# Reshaping a nanobody against a JAMM-motif protein

The target is a Bacillaceae protein annotated as proteasome lid subunit RPN8/RPN11, with a Jab1/MPN metalloenzyme (JAMM) motif. Its binding site combines an exposed loop, neighbouring helices and a hydrophobic patch.

Target sequence, possibly a single domain: MDNHLKTIYLPAYIEKKMIQHTRECLPYETCGLLSGTTNHITSIWELESEIKHRYRYFVSKEKVDKTMEAVESKREQVLAIYHSHPTAQPVPSKEDILHHPEPQICMLIVSLQAEPVVWQGYTIADGQYYHRPIVIV

Starting binder, a 119-residue nanobody: QVKLEESGGGLVQAGRSLRLSCAASEHIFGSVLIGWFRQAPGKERESVAVIFLDDGEISYADSVKGRFTISRDNAKKTLYLQMNSLKPEDTAVYYCAAFDYGLFYDNSWGQGTQVTVSS

Predicted complex (target, then binder):
Amino acid sequence: MDNHLKTIYLPAYIEKKMIQHTRECLPYETCGLLSGTTNHITSIWELESEIKHRYRYFVSKEKVDKTMEAVESKREQVLAIYHSHPTAQPVPSKEDILHHPEPQICMLIVSLQAEPVVWQGYTIADGQYYHRPIVIV
Amino acid sequence: QVKLEESGGGLVQAGRSLRLSCAASEHIFGSVLIGWFRQAPGKERESVAVIFLDDGEISYADSVKGRFTISRDNAKKTLYLQMNSLKPEDTAVYYCAAFDYGLFYDNSWGQGTQVTVSS
Repeated sequence: MDNHLKTIYLPAYIEKKMIQHTRECLPYETCGLLSGTTNHITSIWELESEIKHRYRYFVSKEKVDKTMEAVESKREQVLAIYHSHPTAQPVPSKEDILHHPEPQICMLIVSLQAEPVVWQGYTIADGQYYHRPIVIV
Repeated sequence: QVKLEESGGGLVQAGRSLRLSCAASEHIFGSVLIGWFRQAPGKERESVAVIFLDDGEISYADSVKGRFTISRDNAKKTLYLQMNSLKPEDTAVYYCAAFDYGLFYDNSWGQGTQVTVSS
């Protein structure tokens, strides 16, 4: 993994949409994609899990593919994948780490365990997680 | 890609039972999730009963708990759904599916079998 990956910039209105989406899916986990150019997030893509589960989520390939086509049509790329922890800290599980697709894509975890809602960004590489800087703009 | 084929659907009176089967063409039991899903007319597809293969947890939708039982026979590469005390609300196309965990891994769906429960 290239440790020179830049800080990711997240617009405040997209942060709000992300948090709202995760609240609406309580008590179950949900997820979504954040896309943009270079290191600036410009779009949010809310996804719907195929299961209703407090600590697991699954999205069908057809839903992911359709969303990826939309991302590409805007000439963007996926910069982060977010998911929620309704009752846990915003720390990756072993399953989160194992199934993360690429080190360049940030893992962003929203914890709804307590108020205020907190979230953390991570780089996932070599079976481990590292904090990744995300700046609200 | 794994091919999945459901069978056992049909028309049945409320209160009766059906058993659905899902035959797999190859090793679906290397997936992280296998299970039964359903889609009623005009509604979104929903999970019915799933097995998480990493720890063996079984999860049922609240609407079917106590009435439906998921099981599998690894030697026959077959997944089952025993549906007891059927209600008209259980009317749907039932799909079996196998998933790798996460957003970018492959998953397989069967073509579905219709279950219709008359009152």

Numbering is sequential along each chain and follows no antibody scheme. The target's loop includes Ile51, Arg56 and Phe58, and its patch includes Val59, Val64 and Ile81. Every change is made in the binder, on the best design so far. However plausible they seem, all structures and binding effects here are computed, not measured.

## Candidate 1: Glu55 and Gln105

Glutamate in place of Asp55, with glutamine in place of Tyr105, seems not to matter for predicted binding. In the binder's CDR2 loop, position 55 loses its salt bridge to target Arg56 despite keeping its charge. In CDR3, Gln105 adds a hydrogen bond to the backbone of target His99, which may compensate. Neither change is kept.

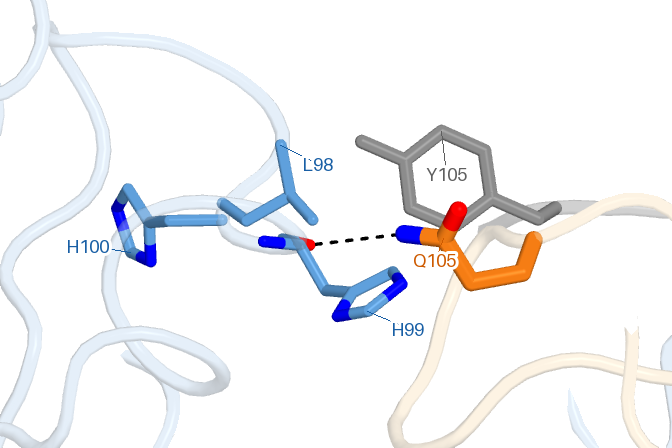
Glutamine (orange) in place of Tyr105 (gray), with target Leu98, His99 and His100 (blue). The close-ups each come from a single predicted structure, whose polar contacts are dashed; the description keeps to bonds found in a majority of the models.

## Candidate 2: Tyr52 and Asp105

With tyrosine in place of Phe52 and aspartate in place of Tyr105, modelled binding is enhanced. Tyr52 in CDR2 preserves the ring's contacts with target Ile51, His53, Arg56 and Phe58, while Asp105 largely withdraws from target His99. These contacts do not explain the gain. Both changes are carried forward.

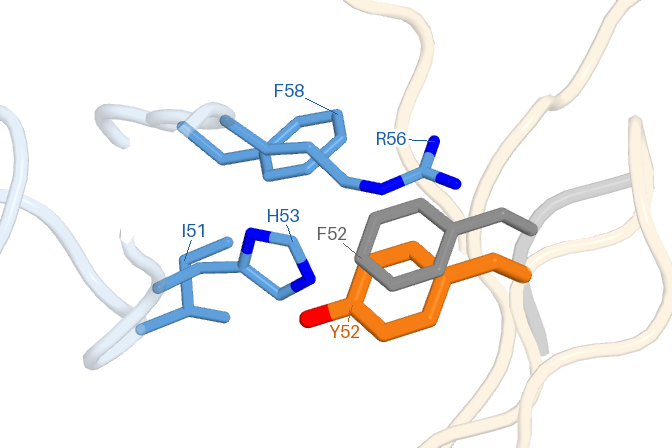
Tyrosine in place of Phe52, with target Ile51, His53, Arg56 and Phe58.

## Candidate 3: Val33, Phe52 and His100

The predicted effect of valine in place of Leu33, phenylalanine in place of Tyr52 and histidine in place of Asp100 is to weaken binding. In CDR1, the shorter Val33 no longer reaches target Ile51 or Phe58, and position 52 also loses the latter. His100 in CDR3 meets target His99, apparently too little to compensate. The changes are dropped.

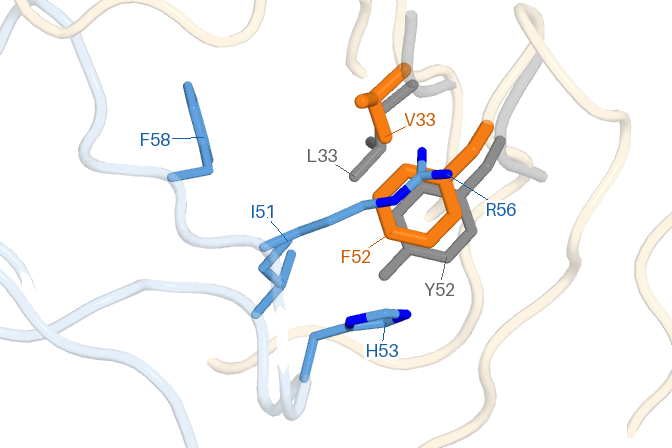
Phenylalanine in place of Tyr52 and valine in place of Leu33, with target Ile51 and Phe58.

## Candidate 4: Val33 and Ile99

Incorporating valine in place of Leu33 and isoleucine in place of Phe99 is expected to reduce affinity sharply. Both original side chains rest against target Phe58, so shrinking them may remove important packing. The new complex cannot be modelled reliably, leaving that explanation unconfirmed. Neither change is kept.

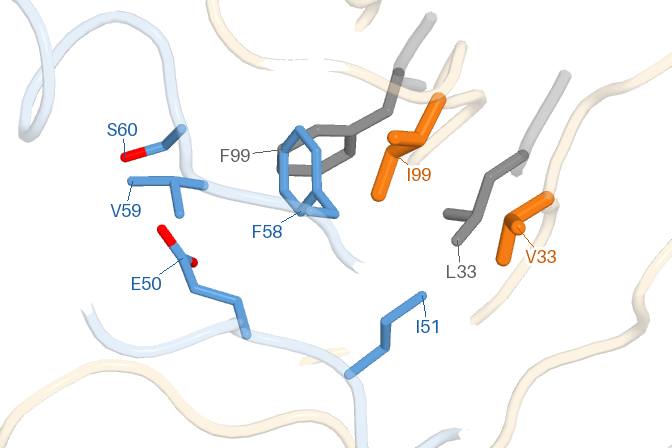
Isoleucine in place of Phe99 and valine in place of Leu33, with target Glu50, Ile51 and Phe58.

## Candidate 5: Phe52, Ile103 and Ser104

With phenylalanine in place of Tyr52, isoleucine in place of Leu103 and serine in place of Phe104, the binder is predicted to hold on far more loosely than the best design so far. Phe52 loses target Phe58, and Ile103 loses target Tyr57 and Ile81. Ser104 gives up the ring's hydrophobic contacts and only grazes the target. Binder Gly102 gains backbone hydrogen bonds to target Tyr57 and Val59, apparently an insufficient return. The candidate is set aside.

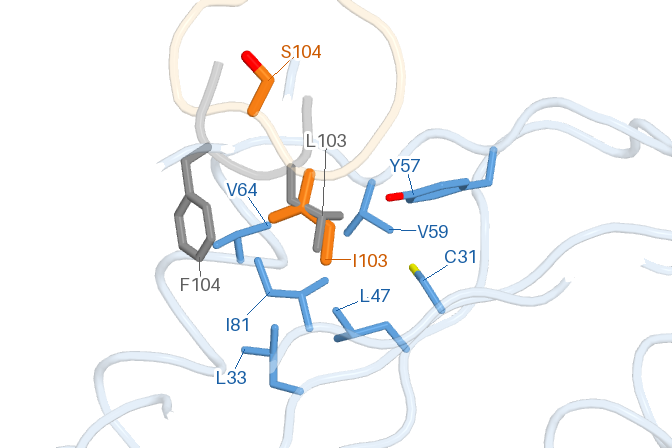
Isoleucine in place of Leu103 and serine in place of Phe104, with target Tyr57, Val59 and Ile81.

## Candidate 6: Ala54, Tyr106 and Gln107

Alanine in place of Asp54, tyrosine in place of Asp106 and glutamine in place of Asn107 seem to hurt predicted binding badly. Ala54 cannot form the salt bridge to target Arg56, and Tyr106 finds no lasting partner. Although Gln107 adds a hydrogen bond to the backbone of target Val59, the lost charge pairing may outweigh it. All are discarded.

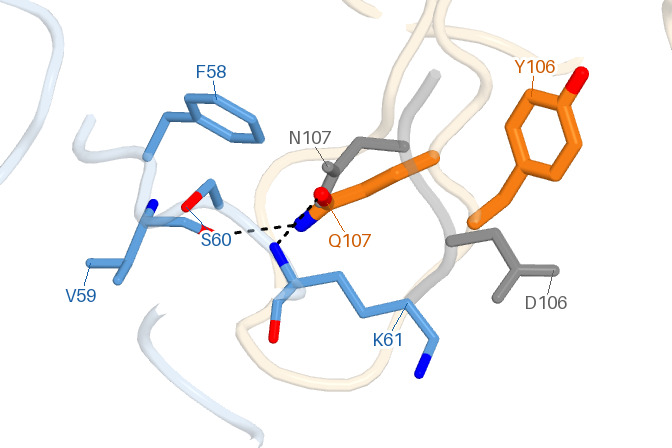
Glutamine in place of Asn107 and tyrosine in place of Asp106, with target Phe58 through Lys61.

## Candidate 7: Ile32 and Leu104

With isoleucine in place of Val32 and leucine in place of Phe104, computed binding is greatly reduced. Beforehand, Val32 in CDR1 touches target Phe58, and Phe104 lies against target Val64, Met68, Ile81 and Pro101. Both changes conserve hydrophobicity, but no dependable structure emerges to explain the loss. Neither is retained.

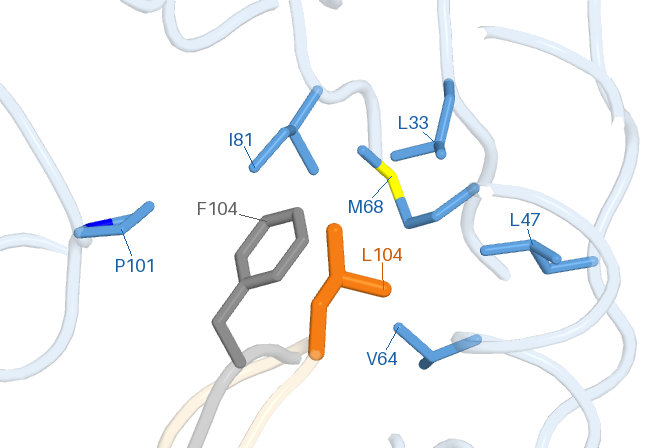
Leucine in place of Phe104, with target Val64, Met68, Ile81 and Pro101.

## Candidate 8: Asp52, Ile99 and Glu106

The modelled effect of aspartate in place of Tyr52, isoleucine in place of Phe99 and glutamate in place of Asp106 is to weaken binding. Asp52 gains a salt bridge to target Arg56 but surrenders target Ile51, His53 and Phe58. Ile99 retains only target Phe58, and Glu106 makes no stable contact. Broad aromatic surfaces may be worth more here than another charge. The changes are dropped.

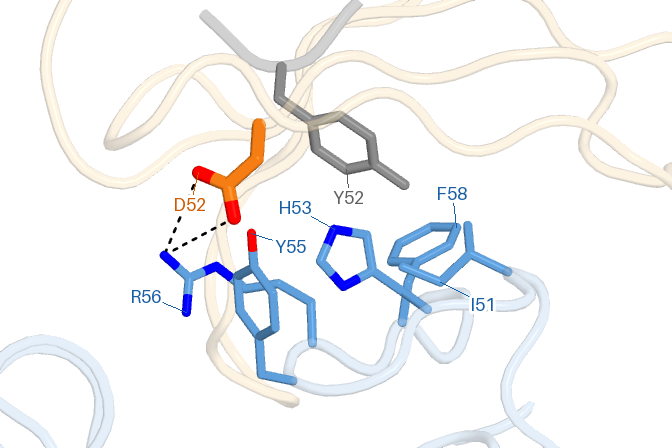
Aspartate in place of Tyr52, with target Ile51, His53, Arg56 and Phe58.

## Candidate 9: Phe101 and Tyr104

Incorporating phenylalanine in place of Tyr101 and tyrosine in place of Phe104 is predicted to reduce affinity greatly. One hydroxyl leaves a CDR3 residue that hydrogen-bonds to target Arg56, and another joins a ring facing the hydrophobic patch. Either could be costly, but the binder's placement is too uncertain to tell. Neither change is kept.

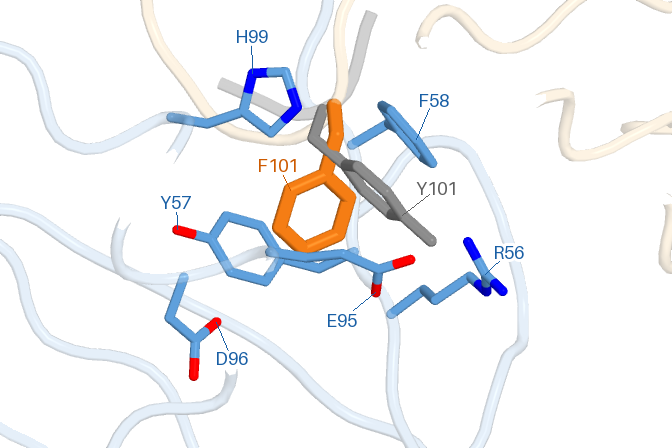
Phenylalanine in place of Tyr101, with target Arg56, Phe58, Glu95 and His99.

## Candidate 10: Ser104, Leu105 and Asp107

With serine in place of Phe104, leucine in place of Asp105 and aspartate in place of Asn107, the binder is expected to hold on far more tightly than the best design so far. Position 104 trades its hydrophobic contacts for target Phe58 and Ser60 and a backbone hydrogen bond with target Val59. Leu105 only brushes target Lys61, while Asp107 preserves the hydrogen bond to that residue's backbone.

Binder Gly102 also bonds with target Tyr57 and Val59, suggesting that CDR3 now lies backbone to backbone with the target loop. Serine alone cannot take the credit, since candidate 5 contains it too. All three changes are carried forward.

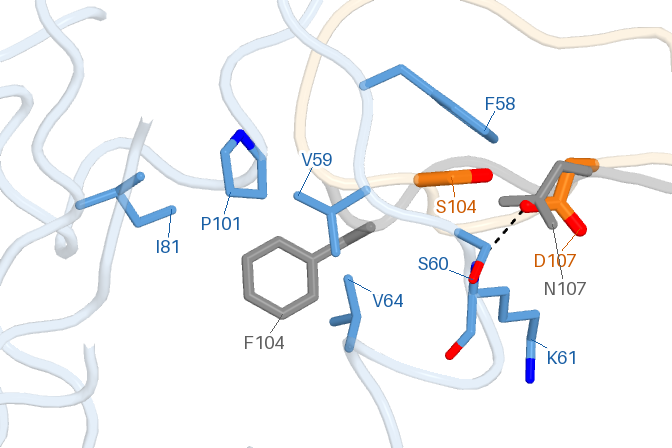
Serine in place of Phe104 and aspartate in place of Asn107, with target Phe58 through Lys61.

## Candidate 11: Thr57, Thr101 and Asp104

Threonine in place of both Glu57 and Tyr101, with aspartate in place of Ser104, seems to hurt modelled binding. Thr57 in CDR2 loses hydrogen bonds to target His53 and Tyr55 and the salt bridge to target Arg56. Thr101 falls short of target Glu95 and His99. Since Asp104 maintains the backbone pairing, the threonines are the likelier cause. The candidate is set aside.

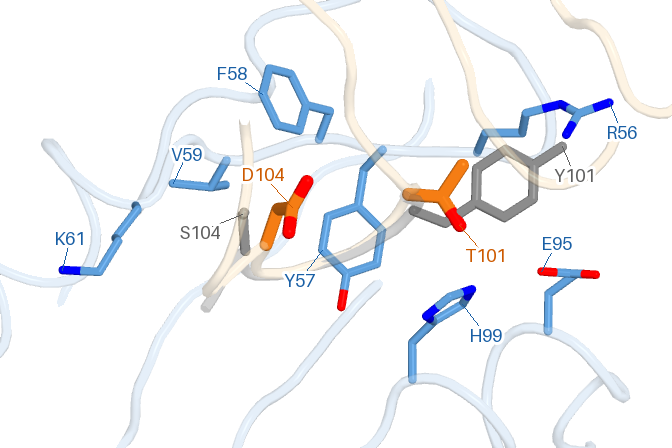
Threonine in place of Tyr101 and aspartate in place of Ser104, with target Arg56, Val59 and His99.

## Candidate 12: Thr99 and Gly103

With threonine in place of Phe99 and glycine in place of Leu103, predicted binding is much reduced. Thr99 loses target Ile51 and Phe58, and Gly103 loses target Tyr57, Val59, Val64 and Ile81. These small residues probably leave too much nonpolar surface uncovered. Both are discarded.

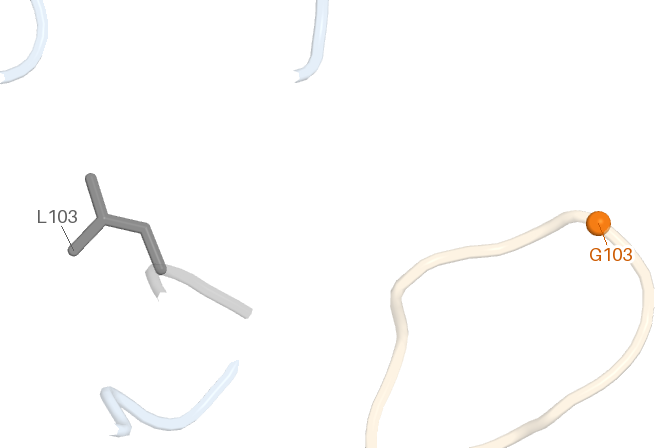
Glycine in place of Leu103, with the old binder laid onto the new pose and no target residue near enough to draw.

## Candidate 13: Leu101 and Ile103

The computed effect of leucine in place of Tyr101 and isoleucine in place of Leu103 is to leave binding about as it is. Leu101 still meets target Arg56, Glu95 and His99, and Ile103 still covers the hydrophobic patch. In this arrangement, adequate bulk appears to matter more than exact shape. The best design so far stands.

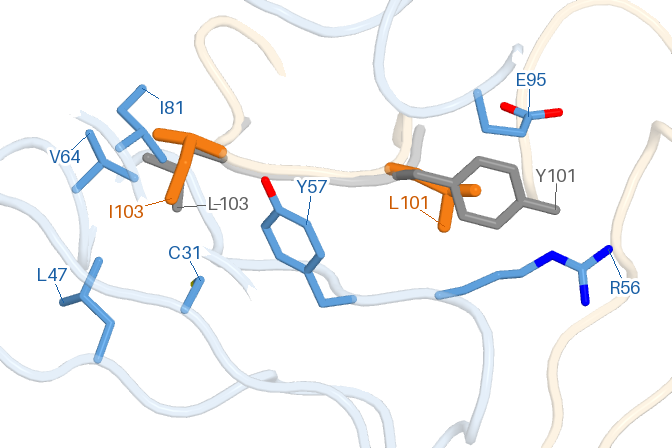
Isoleucine in place of Leu103 and leucine in place of Tyr101, with target Arg56, Val64 and Ile81.

## Candidate 14: Met55, Trp99 and Leu101

Incorporating methionine in place of Asp55, tryptophan in place of Phe99 and leucine in place of Tyr101 is expected to cut affinity steeply. Met55 forfeits a hydrogen bond to target Tyr55 and the salt bridge to target Arg56. Trp99 keeps target Phe58 but loses target Ile51. Leu101 holds its contacts and is tolerated in candidate 13, so suspicion falls on the other changes. None is kept.

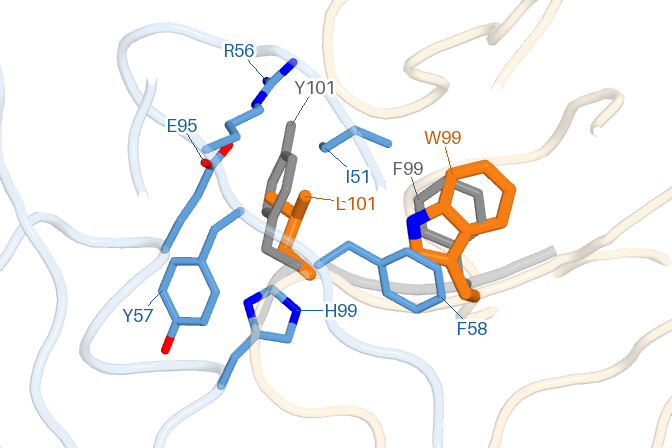
Leucine in place of Tyr101 and tryptophan in place of Phe99, with target Ile51, Arg56 and Phe58.

## Candidate 15: Pro54, Leu102 and Gly104

With proline in place of Asp54, leucine in place of Gly102 and glycine in place of Ser104, the binder's predicted grip is far looser than that of the best design so far. Pro54 loses the salt bridge to target Arg56. Leu102 reaches target Arg56 and His99 but loses the backbone bond to target Tyr57, while Gly104 keeps only its bond to target Val59. Both binder loops seem disturbed, and the changes are dropped.

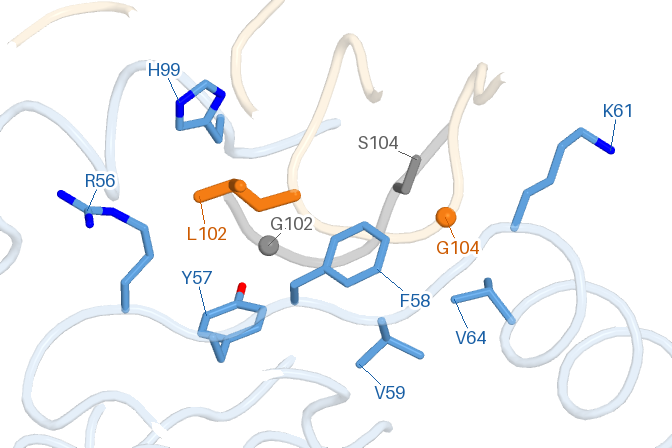
Leucine in place of Gly102 and glycine in place of Ser104, with target Arg56 through Val59.

## Candidate 16: Phe52, Leu101 and Ile103

Phenylalanine in place of Tyr52, leucine in place of Tyr101 and isoleucine in place of Leu103 seem to make little difference to predicted binding. Phe52 retains target Ile51, His53 and Arg56, suggesting that the hydroxyl is dispensable here. Ile103 preserves the patch contacts, though Leu101 slips from target His99. The best design so far is unchanged.

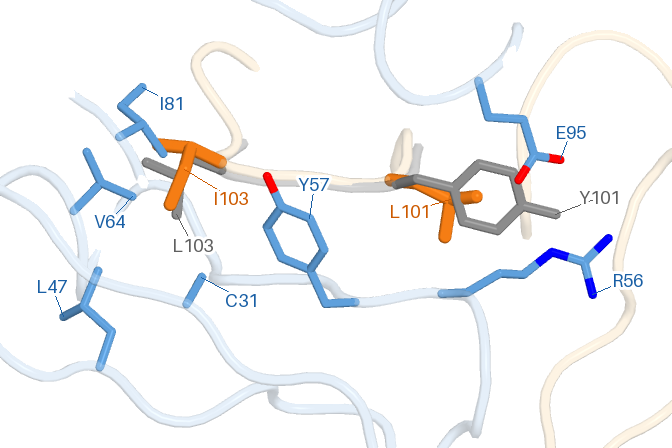
Isoleucine in place of Leu103 and leucine in place of Tyr101, with target Tyr57, Ile81 and Glu95.

## Candidate 17: Gln100, Met104 and Asp105

With glutamine in place of Asp100, methionine in place of Ser104 and aspartate in place of Leu105, modelled binding is severely reduced. Gln100 loses target His99, and position 105 remains peripheral. Met104 reaches target Ile81 and Pro101 but abandons the backbone bond with target Val59, perhaps pulling CDR3 out of alignment. None is retained.

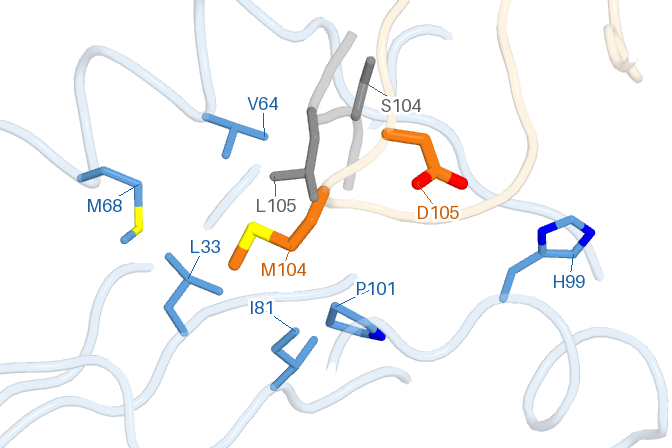
Methionine in place of Ser104 and aspartate in place of Leu105, with target Ile81, His99 and Pro101 and the old binder laid onto the new pose.

## The resulting design

Candidate 10 is the overall best, with far stronger predicted binding than the starting nanobody. It carries tyrosine in place of Phe52, serine in place of Phe104, leucine in place of Tyr105 and aspartate in place of Asn107.

Final sequence: QVKLEESGGGLVQAGRSLRLSCAASEHIFGSVLIGWFRQAPGKERESVAVIYLDDGEISYADSVKGRFTISRDNAKKTLYLQMNSLKPEDTAVYYCAAFDYGLSLDDSWGQGTQVTVSS

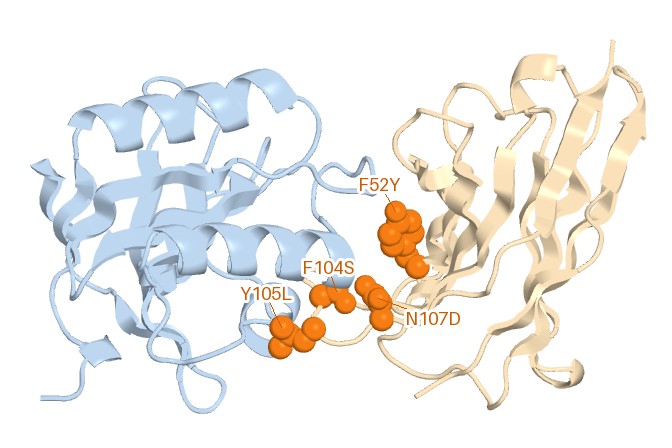
The final complex, with the target pale blue, the binder pale orange and side chains that differ from the start as orange spheres.

## What this target wants from a binder

In CDR2, the predictions favor an aromatic ring at 52 against target Ile51 and His53, with binder Asp54, Asp55 and Glu57 gathered around target Arg56. The framework, never varied here, contributes Phe37 and Trp109 against target Phe58, and salt bridges from Glu44 and Arg45 to target Lys63 and Glu50, respectively.

In CDR3, they favor phenylalanine at 99, tyrosine or leucine at 101, and leucine or isoleucine at 103 for the hydrophobic patch. Binder Gly102 and Ser104 pair with the target's backbone, an arrangement favored in company with Leu105 and Asp107.

Because the changes come in groups, individual preferences remain inferences. With that caution, the predictions argue against removing CDR2's acids, replacing Phe99, putting small residues at 101 or 103, or adding hydrophobic bulk at 102 or 104 once the backbones are paired.